Substitutions in a minibinder against a DUF4192 domain-containing protein from Mycobacteriales

Target sequence: METGPAQERMEIATLIDDAREAAALKWGLAQRAAAPECSDRRELESILSAVVRVSSGEGLLASETAELALALDNVKVRDSALALAVSACADDAEQLWILLARNLPDPERANAAVLLGYSAYVRGDGPLAGIALGAALDSDPDHVLATLLDGALQSGLRPAAVRDLAITGYECAKKIGVRLPPPIEATGYR

Starting binder, 66 residues: MKKRKKKFKKKKKKENKILEKLLKKFEKLLQKFKKGGDSDSETKELIKIIKDMLKLTGVVEKFPKK

In silico complex, binder last:
């Protein structure tokens, strides 16, 4: 069935708004239930599960796309996802970012576009990195990571230098308690 | 009116001032890097500033509340 991109983005935007309202209610109840519950682990695991599904050629439902947007809205989860760019699943993770950047409304698109930009930057694809970081800034002009990475790219900071941010991603995932696919050696741009 | 939005916006504004200062430092160091080439020292400092700004934006306002 053909669905217009604008219509699909509106459906996803509605699903995102509904999920945020539900999460806000759940957060209030958790505070009253005494012990705070951290959903960081579940959100990062949902990102990893989505990467696996993309690697098998599956698409994403609008509801799944909305939930992943909210997971990336958690900065700890988004920063952990930086690590995927240097991992064994880097190509599959990049495919996930492309799908999300294509289908998400603004401003939620910005986090997916930044992750795409970082992945492209790390592997040495400057043109794609520039396009993706530009898309992130179009979606959210105040996006901090997109601003920094775009500045680094325009100034010629080498991919090997920005690869170091993936270490921060692994550290963040460790604090959440989620084991990410291990890093692999960067080859082909020496 | 959305009272939670207003309180969240005030905290974001204060952190934006700190981020603005760090961004200016980053931009100044980028200009020095561009003129001086690929100094390892300048590269490390640029990456450190990015990591510092990530930590600042990584303060999760939505989850840890007192």
């Amino acid at each position: 069935m053909e669905t217009g991109p604008a219509q699909e983005r509106m459906e996803i935007a509605t699903l995102i708004d509904d999920a945020r309202e539900a999460a806000a209610l759940k957060w209030g109840l958790a505070q009253r239930a005494a012990a705070p519950e951290c959903s960081d682990r579940r959100e990062l695991e949902s990102i990893l599960s989505a990467v696996v599904r993309v690697s098998s050629g599956e698409g994403l439902l609008a509801s799944e796309t909305a939930e992943l947007a909210l997971a990336l809205d958690n900065v700890k989860v988004r920063d952990s996802a930086l690590a995927l760019a240097v991992s064994a699943c880097a190509d599959d993770a990049e495919q996930l970012w492309i799908l999300l950047a294509r289908n998400l409304p603004d401003p939620e698109r910005a986090n997916a576009a930044v992750l795409l930009g970082y992945s492209a930057y790390v592997r040495g694809d400057g043109p794609l990195a520039g396009i993706a970081l530009g898309a992130a800034l179009d979606s959210d002009p105040d996006h901090v990571l997109a601003t920094l990475l775009d500045g680094a790219l325009q100034s010629g900071l080498r991919p090997a230098a920005v690869r170091d941010l993936a270490i921060t991603g692994y550290e963040c995932a460790k604090k959440i308690g989620v084991r990410l696919p291990p890093p692999i050696e960067a080859t082909g741009y020496r | 009116m959305k009272k939670r939005k207003k309180k969240f916006k005030k905290k974001k504004k204060k952190e934006n001032k700190i981020l603005e200062k760090l961004l200016k430092k980053f931009e100044k160091l980028l200009q020095k890097f561009k003129k001086g080439g690929d100094s390892d020292s300048e590269t490390k400092e640029l990456i450190k500033i990015i990591k510092d700004m990530l930590k600042l934006t990584g303060v999760v306002e939505k989850f840890p509340k007192k």

The site is mostly helical. Binder helix 1 lays Phe26, Leu30 and Phe33 along target Leu148, Gly151, Ser155 and Leu157. Binder helix 2 uses Thr43, Ile47, Ile50, Met53, Leu54 and Thr57 to cover a nonpolar stretch of the target from Val144 to Leu165, and binder Lys51 forms a salt bridge with target Asp164. All structures and binding effects here come from computation rather than experiment. Each trial modifies the best design so far, called the reference.

Trial 1. p.Thr43Leu/p.Met53Phe/p.Phe63Ile gives a poorer predicted binder than the starting design, which remains the reference. Binder Thr43 originally meets target Leu157, Met53 lies against target Val144 and Leu148, and Phe63 has no stable partner. The variant cannot be placed reliably. A rigid ring may fit less well than flexible methionine, but no single substitution can be blamed.

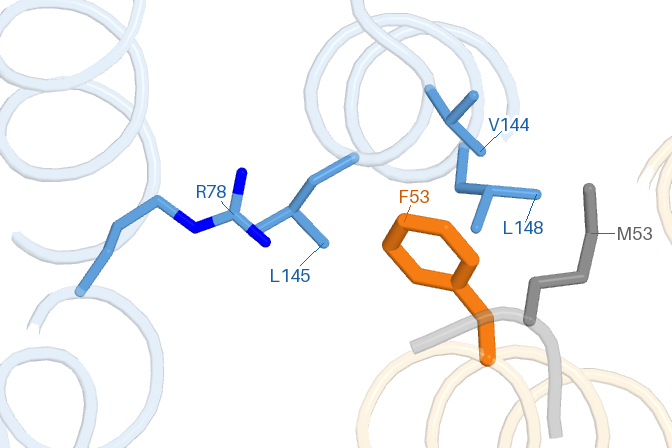
Binder p.Met53Phe near target Val144, Leu145 and Leu148, with the old side chain in gray, the new one in orange and target residues in blue. Dashes in these pictures mark polar contacts in a single prediction; the text counts only contacts that most of the models share.

Trial 2. With p.Asp38Glu/p.Gly58Arg, predicted affinity rises, and the variant becomes the reference. In the binder loop, Glu38 forms a salt bridge with target Arg158, where aspartate had no lasting contact. On helix 2, Gly58 only grazed target Val75, whereas Arg58 reaches target Lys76 and Cys172 and pairs with Asp79. The binder also shifts position. Longer side chains plausibly bring complementary charges within reach, although their contributions are not separated here.

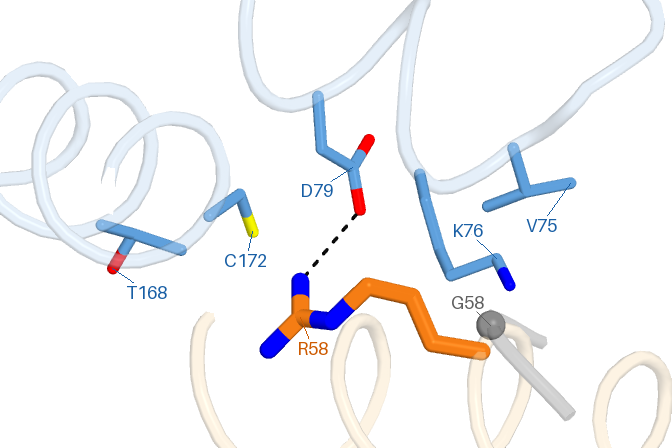
Binder p.Gly58Arg with target Val75, Lys76, Asp79 and Cys172.

Trial 3. p.Leu30Met/p.Glu38Ile underperforms badly in silico and is discarded. Binder Met30 retains target Gly151 but loses Ser155, and Ile38 trades the salt bridge to target Arg158 for a marginal contact with Leu157. Binder Phe33 leaves target Leu157, while Phe26 gains Gly151. Lost charge pairing and looser packing could both contribute.

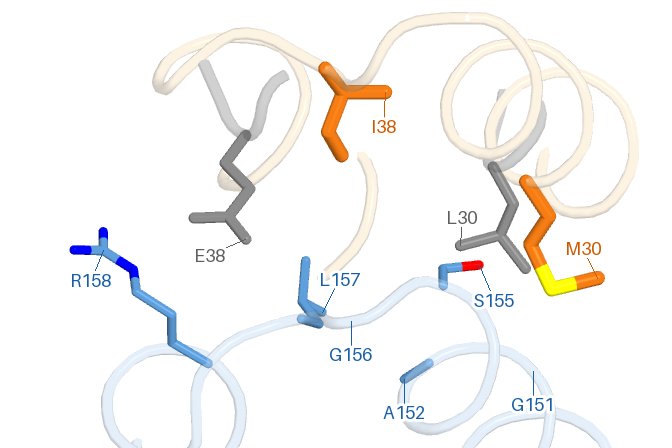
Binder p.Leu30Met/p.Glu38Ile beside target Gly151, Ser155, Leu157 and Arg158.

Trial 4. Predicted affinity falls steeply with p.Leu54Phe, so the reference stands. Binder Leu54 rests against target Leu145 from helix 2, and with phenylalanine there is no dependable model of the complex. Both residues are hydrophobic, which suggests that the ring is too bulky or the wrong shape for this space.

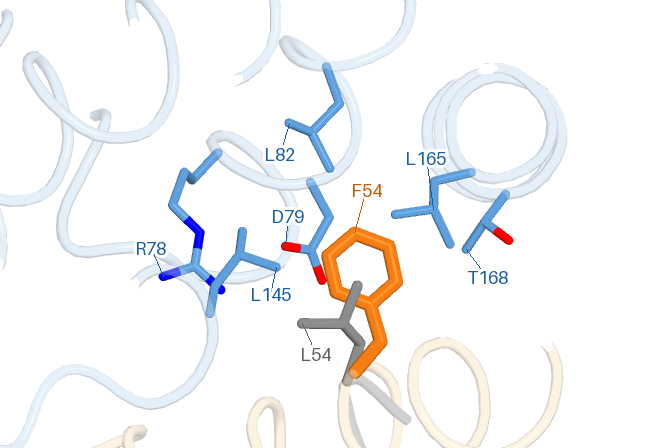
Binder p.Leu54Phe among target Arg78, Leu82, Leu145 and Leu165.

Trial 5. p.Leu54Ile yields a poorer predicted binder and is not kept. Binder Ile54 still meets target Leu145, so the contacts alone do not explain the decline. Isoleucine matches leucine in size but branches closer to the backbone, which may impair its fit or the helix carrying it.

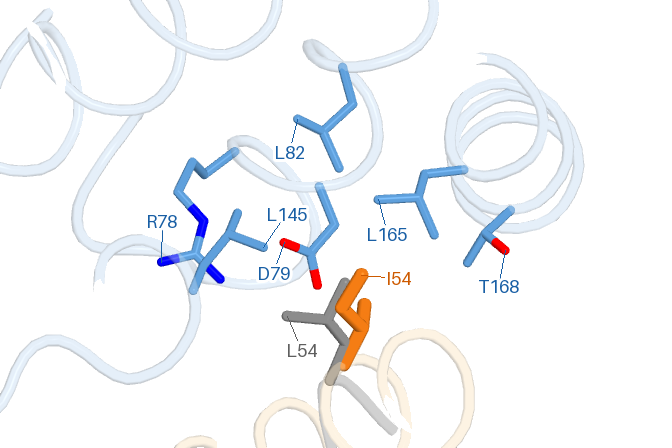
Binder p.Leu54Ile with target Leu82, Leu145 and Leu165.

Trial 6. For p.Leu30Tyr/p.Leu54Ile, predicted affinity is much lower, and the reference is unchanged. The binder's two leucines contacted target Gly151, Ser155 and Leu145, whereas the variant's placement is uncertain. The loss exceeds that from Ile54 alone, suggesting that Tyr30 adds a penalty, perhaps by crowding the target helix at Gly151.

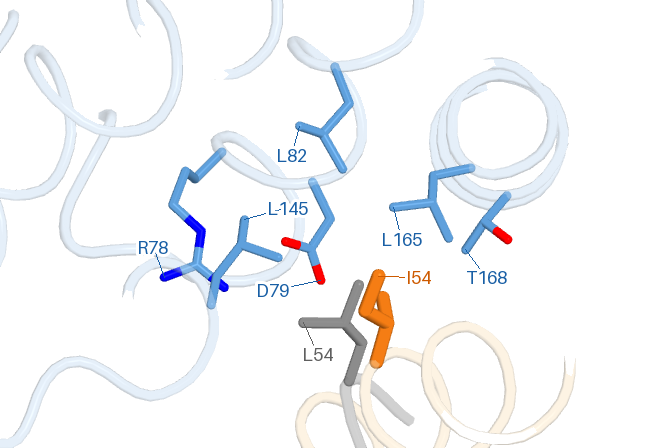
Binder p.Leu54Ile, from the double substitution, near target Leu82, Leu145 and Leu165.

Trial 7. p.Leu23Tyr outperforms the reference in silico and replaces it. On binder helix 1, Leu23 contacted target Leu148, and Tyr23 spans both Leu148 and Thr147. The broader ring probably covers more of the target helix, enough to outweigh binder Leu30 losing target Ser155.

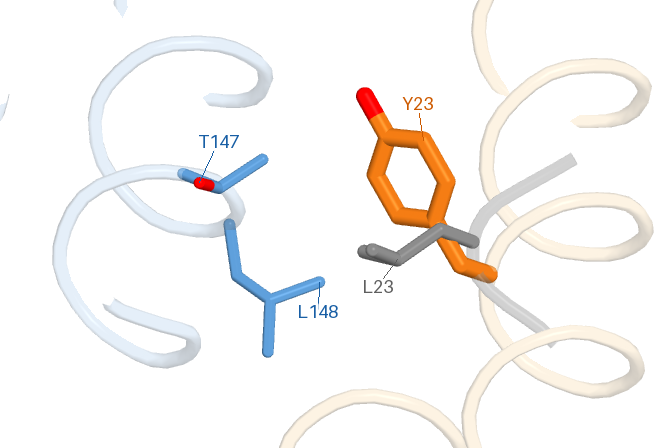
Binder p.Leu23Tyr with target Thr147 and Leu148.

Trial 8. p.Glu38Gln/p.Thr43Val/p.Glu61Gln is a better predicted binder, and all three substitutions are carried forward. Binder Glu38, by now without a stable partner, gives way to a glutamine that hydrogen-bonds to the backbone of target Ser155. Thr43 only brushed target Ala161, while nonpolar Val43 sits against Leu157. Binder Gln61 keeps glutamate's contact with target Val75, adds Asn74, and hydrogen-bonds to the backbone of Asp73 and Val75. Binder Lys65 gains target Asp73, and Phe33 loses Leu157. Unlike a carboxylate, an amide can donate hydrogen bonds to backbone carbonyls, a plausible benefit, though the credit cannot be divided.

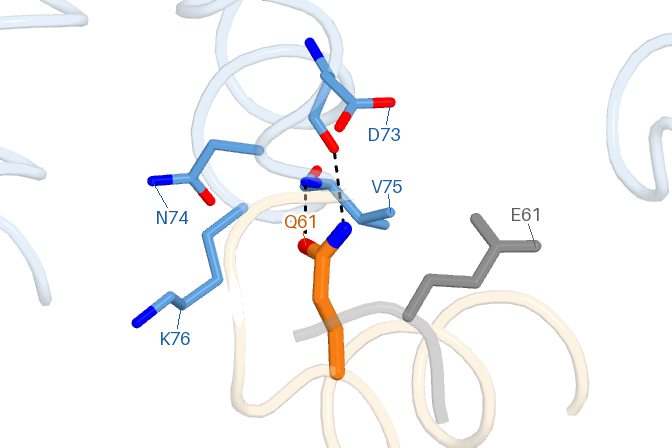
Binder p.Glu61Gln alongside target Asp73, Asn74, Val75 and Lys76.

Trial 9. p.Phe26Gln/p.Leu30Phe/p.Leu54Tyr makes a far poorer predicted binder and is dropped. The original binder residues met target Leu148, Gly151 and Leu145, respectively, and no trustworthy arrangement emerges without them. Rings at 30 and 54 echo earlier losses, and glutamine puts a polar group against a leucine, so several causes are possible.

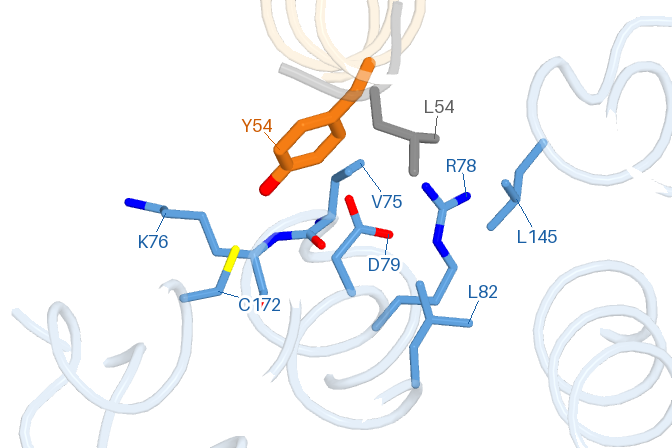
Binder p.Leu54Tyr among target Arg78, Asp79, Leu82 and Leu145.

Trial 10. p.Lys6Arg leaves predicted affinity essentially unchanged and is not adopted. Neither side chain engages the target consistently from this early position in binder helix 1, and the positive charge is conserved.

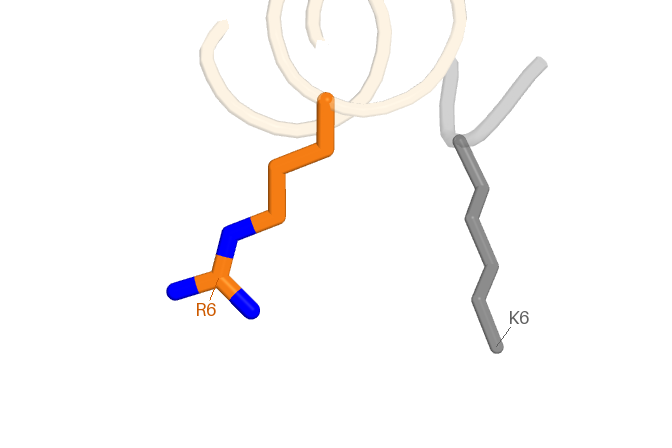
Binder p.Lys6Arg, with the old binder overlaid on the new pose and no target residue near enough to draw.

Trial 11. Predicted affinity is lower with p.Phe26Ile/p.Lys66Tyr, and the reference holds. Binder Ile26 scarcely reaches target Leu148, which phenylalanine covered. At the binder's tail, Tyr66 meets target Ala24, replacing faint contacts with Arg20 and Asp73. Binder Phe33 loses target Ser155, and Lys65 loses Asp73. Thinner coverage of Leu148 is a likely cause, although the tail may also matter.

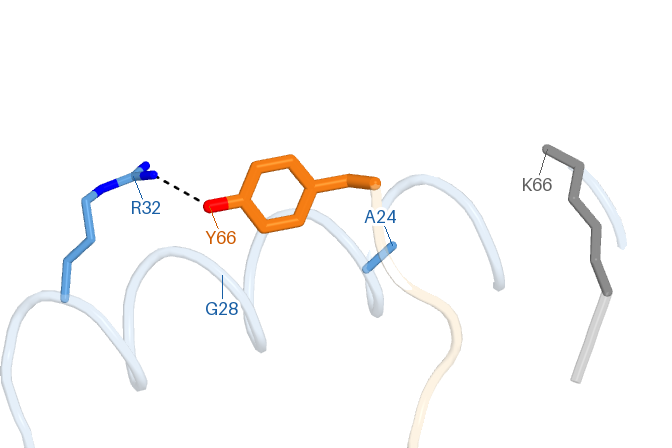
Binder p.Lys66Tyr near target Ala24, Gly28 and Arg32, with the old binder overlaid on the new pose.

Trial 12. p.Arg58Asn underperforms in silico and is set aside. Binder Asn58 only skims target Val75 and Lys76, giving up the Cys172 contact and the Asp79 salt bridge. The binder shifts, and its Gln61 loses both target Asn74 and the backbone hydrogen bonds. This isolated change supports a role for arginine's reach and charge, which neither asparagine nor glycine supplies.

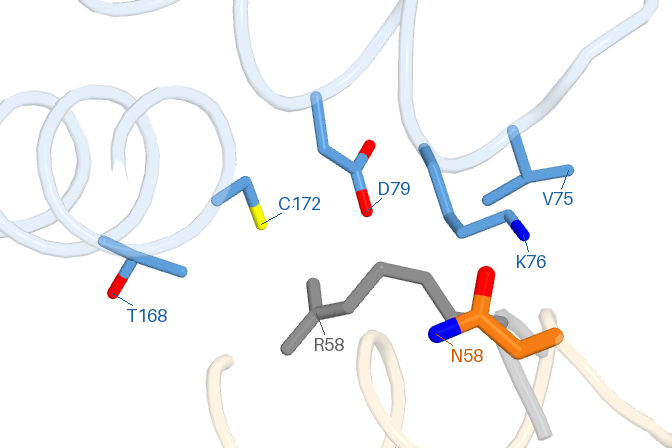
Binder p.Arg58Asn with target Val75, Lys76, Asp79 and Cys172.

Trial 13. With p.Lys12Leu, predicted affinity stays about level, so the reference is retained. Binder Lys12 had no regular partner, and leucine lightly touches target Val144. Binder Phe8 gains target Asp142 and Thr147, and Lys11 also reaches Asp142, but these peripheral additions bring no evident benefit.

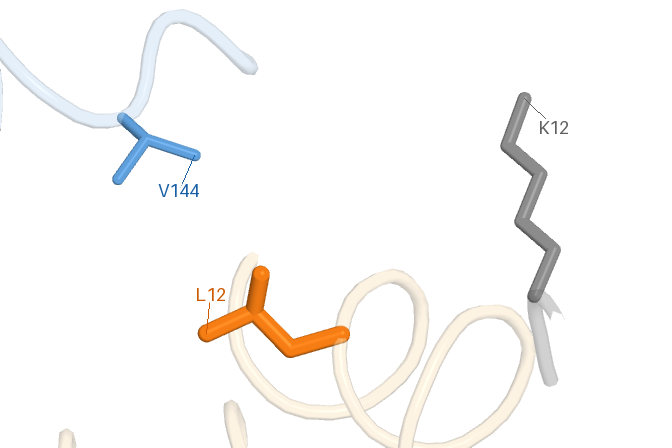
Binder p.Lys12Leu near target Val144, with the old binder overlaid on the new pose.

Trial 14. Predicted affinity falls with p.Lys51Phe/p.Gln61Ser, and neither substitution is kept. Binder Phe51 retains target Leu165 but exchanges Asp164 for Thr168. Ser61 lacks glutamine's backbone hydrogen bonds and barely reaches target Val75. Binder Phe63 and Lys65 also lose target Trp27 and Asp73, respectively. Serine may be too short to secure the tail, though removing a positive charge near Asp164 could contribute.

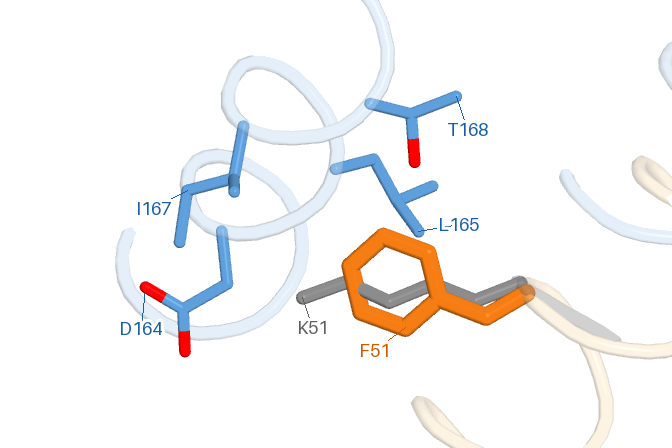
Binder p.Lys51Phe beside target Asp164, Leu165 and Thr168.

Trial 15. p.Phe63Val performs comparably in silico and does not displace the reference. In the binder's tail, valine meets target Trp27 as phenylalanine did, although binder Lys65 loses target Asp73. An aromatic ring therefore seems unnecessary here.

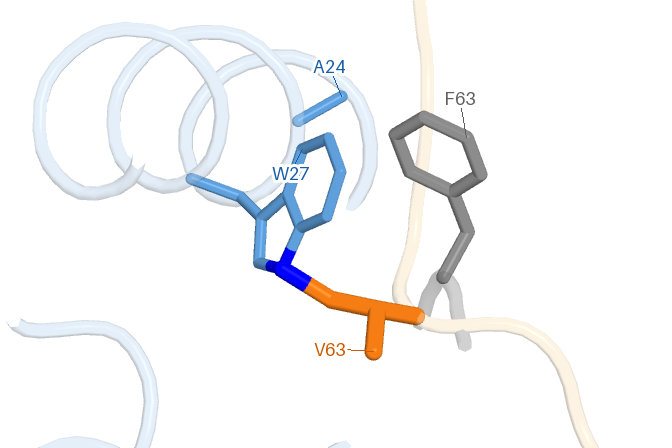
Binder p.Phe63Val with target Ala24 and Trp27.

Trial 16. p.Phe33Leu/p.Lys34Arg is about as good a predicted binder as the reference, which stays. Both binder residues keep target Ser155, with Leu33 adding Gly156 and Leu157 and Arg34 adding a hydrogen bond to the serine. Binder Arg4 gains a salt bridge with target Glu108, and Met53 gains Val144. However, binder Gln38 loses its bond to target Ser155 and Lys65 loses Asp73, so gains and losses may cancel.

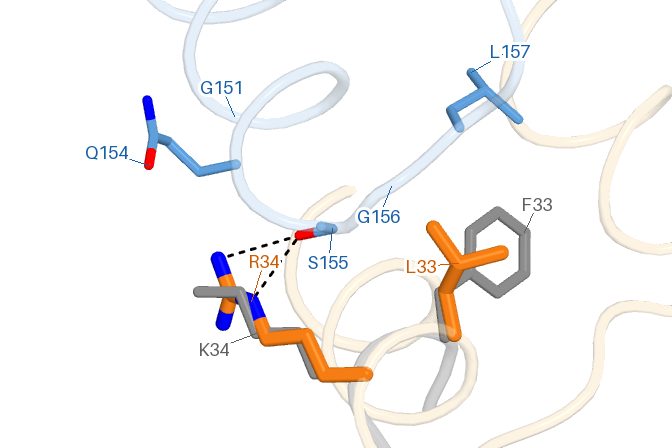
Binder p.Phe33Leu/p.Lys34Arg beside target Ser155, Gly156 and Leu157.

Trial 17. Predicted affinity hardly moves with p.Arg4Lys/p.Lys34Arg/p.Val60Ile, and the variant is not taken forward. Binder position 4 loses target Trp27, position 34 loses target Ser155, and position 60 has no persistent partner in either form. Those edge contacts appear dispensable, and the Arg34 hydrogen bond from trial 16 does not recur.

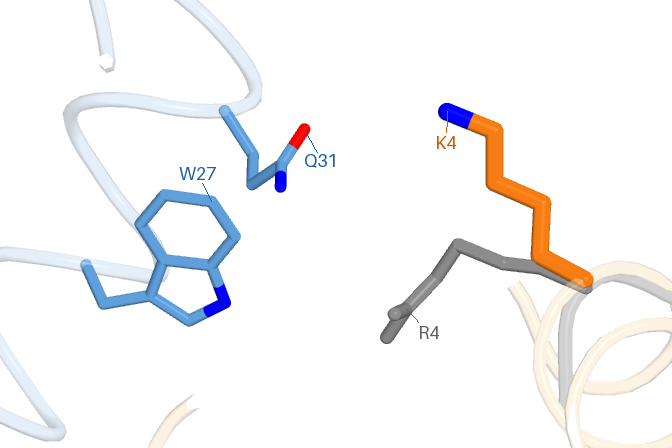
Binder p.Arg4Lys near target Trp27 and Gln31.

Trial 18. p.Gln31Ala/p.Gly36Tyr leaves predicted affinity similar, and the reference remains. Neither binder position, in helix 1 or the following loop, holds a target contact before or after. Binder Phe26 gains target Gly151, while Phe33 loses Ser155 and Lys65 loses Asp73, with little net effect.

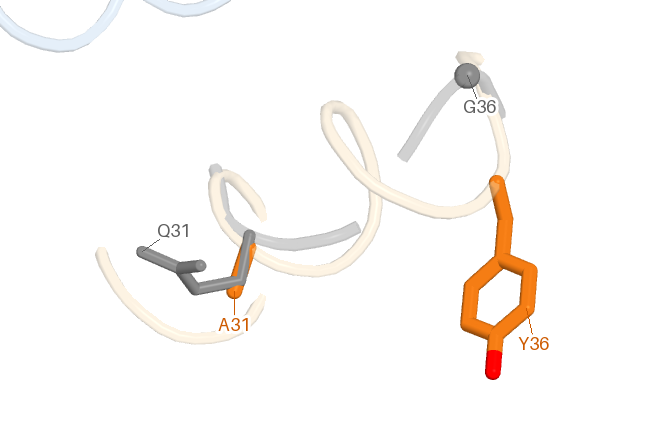
Binder p.Gln31Ala/p.Gly36Tyr, with no target residue close enough to draw.

The best design overall is that of trial 8, which differs from the start by p.Leu23Tyr/p.Asp38Gln/p.Thr43Val/p.Gly58Arg/p.Glu61Gln. Its predicted affinity is far higher than the starting design's, and its interface is modelled with confidence.

Final sequence: MKKRKKKFKKKKKKENKILEKLYKKFEKLLQKFKKGGQSDSEVKELIKIIKDMLKLTRVVQKFPKK

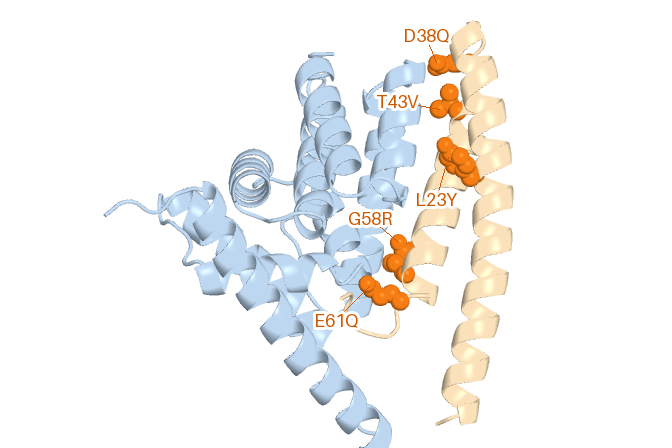
The final complex, with the target in pale blue, the binder in pale orange and side chains that differ from the start as orange spheres.

The predictions favor a closely fitted hydrophobic core. Binder Leu54 against target Leu145 is preferred to both isoleucine and phenylalanine, and binder Tyr23 suits target Thr147 and Leu148. Binder Phe26, Leu30 and Met53 are worth retaining along target Leu148 and Gly151, and Val43 accompanies an improvement at target Leu157, though these positions change only in combinations. Binder Leu46, Ile47, Ile50 and Thr57 complete the core but are untested.

Around that core, the predictions favor long polar side chains: binder Arg58 to pair with target Asp79 and, less directly supported, Gln61 and Gln38 to bond with the target backbone at Asp73, Val75 and Ser155, and Lys51 near target Asp164. They disfavor rings at binder positions 30 and 54, short side chains at 58 and probably 61, and loss of the ring at 26. The substitutions tried at binder positions 4, 6, 12, 31, 33, 34, 36 and 60, like valine at 63, make little predicted difference, even when they add contacts.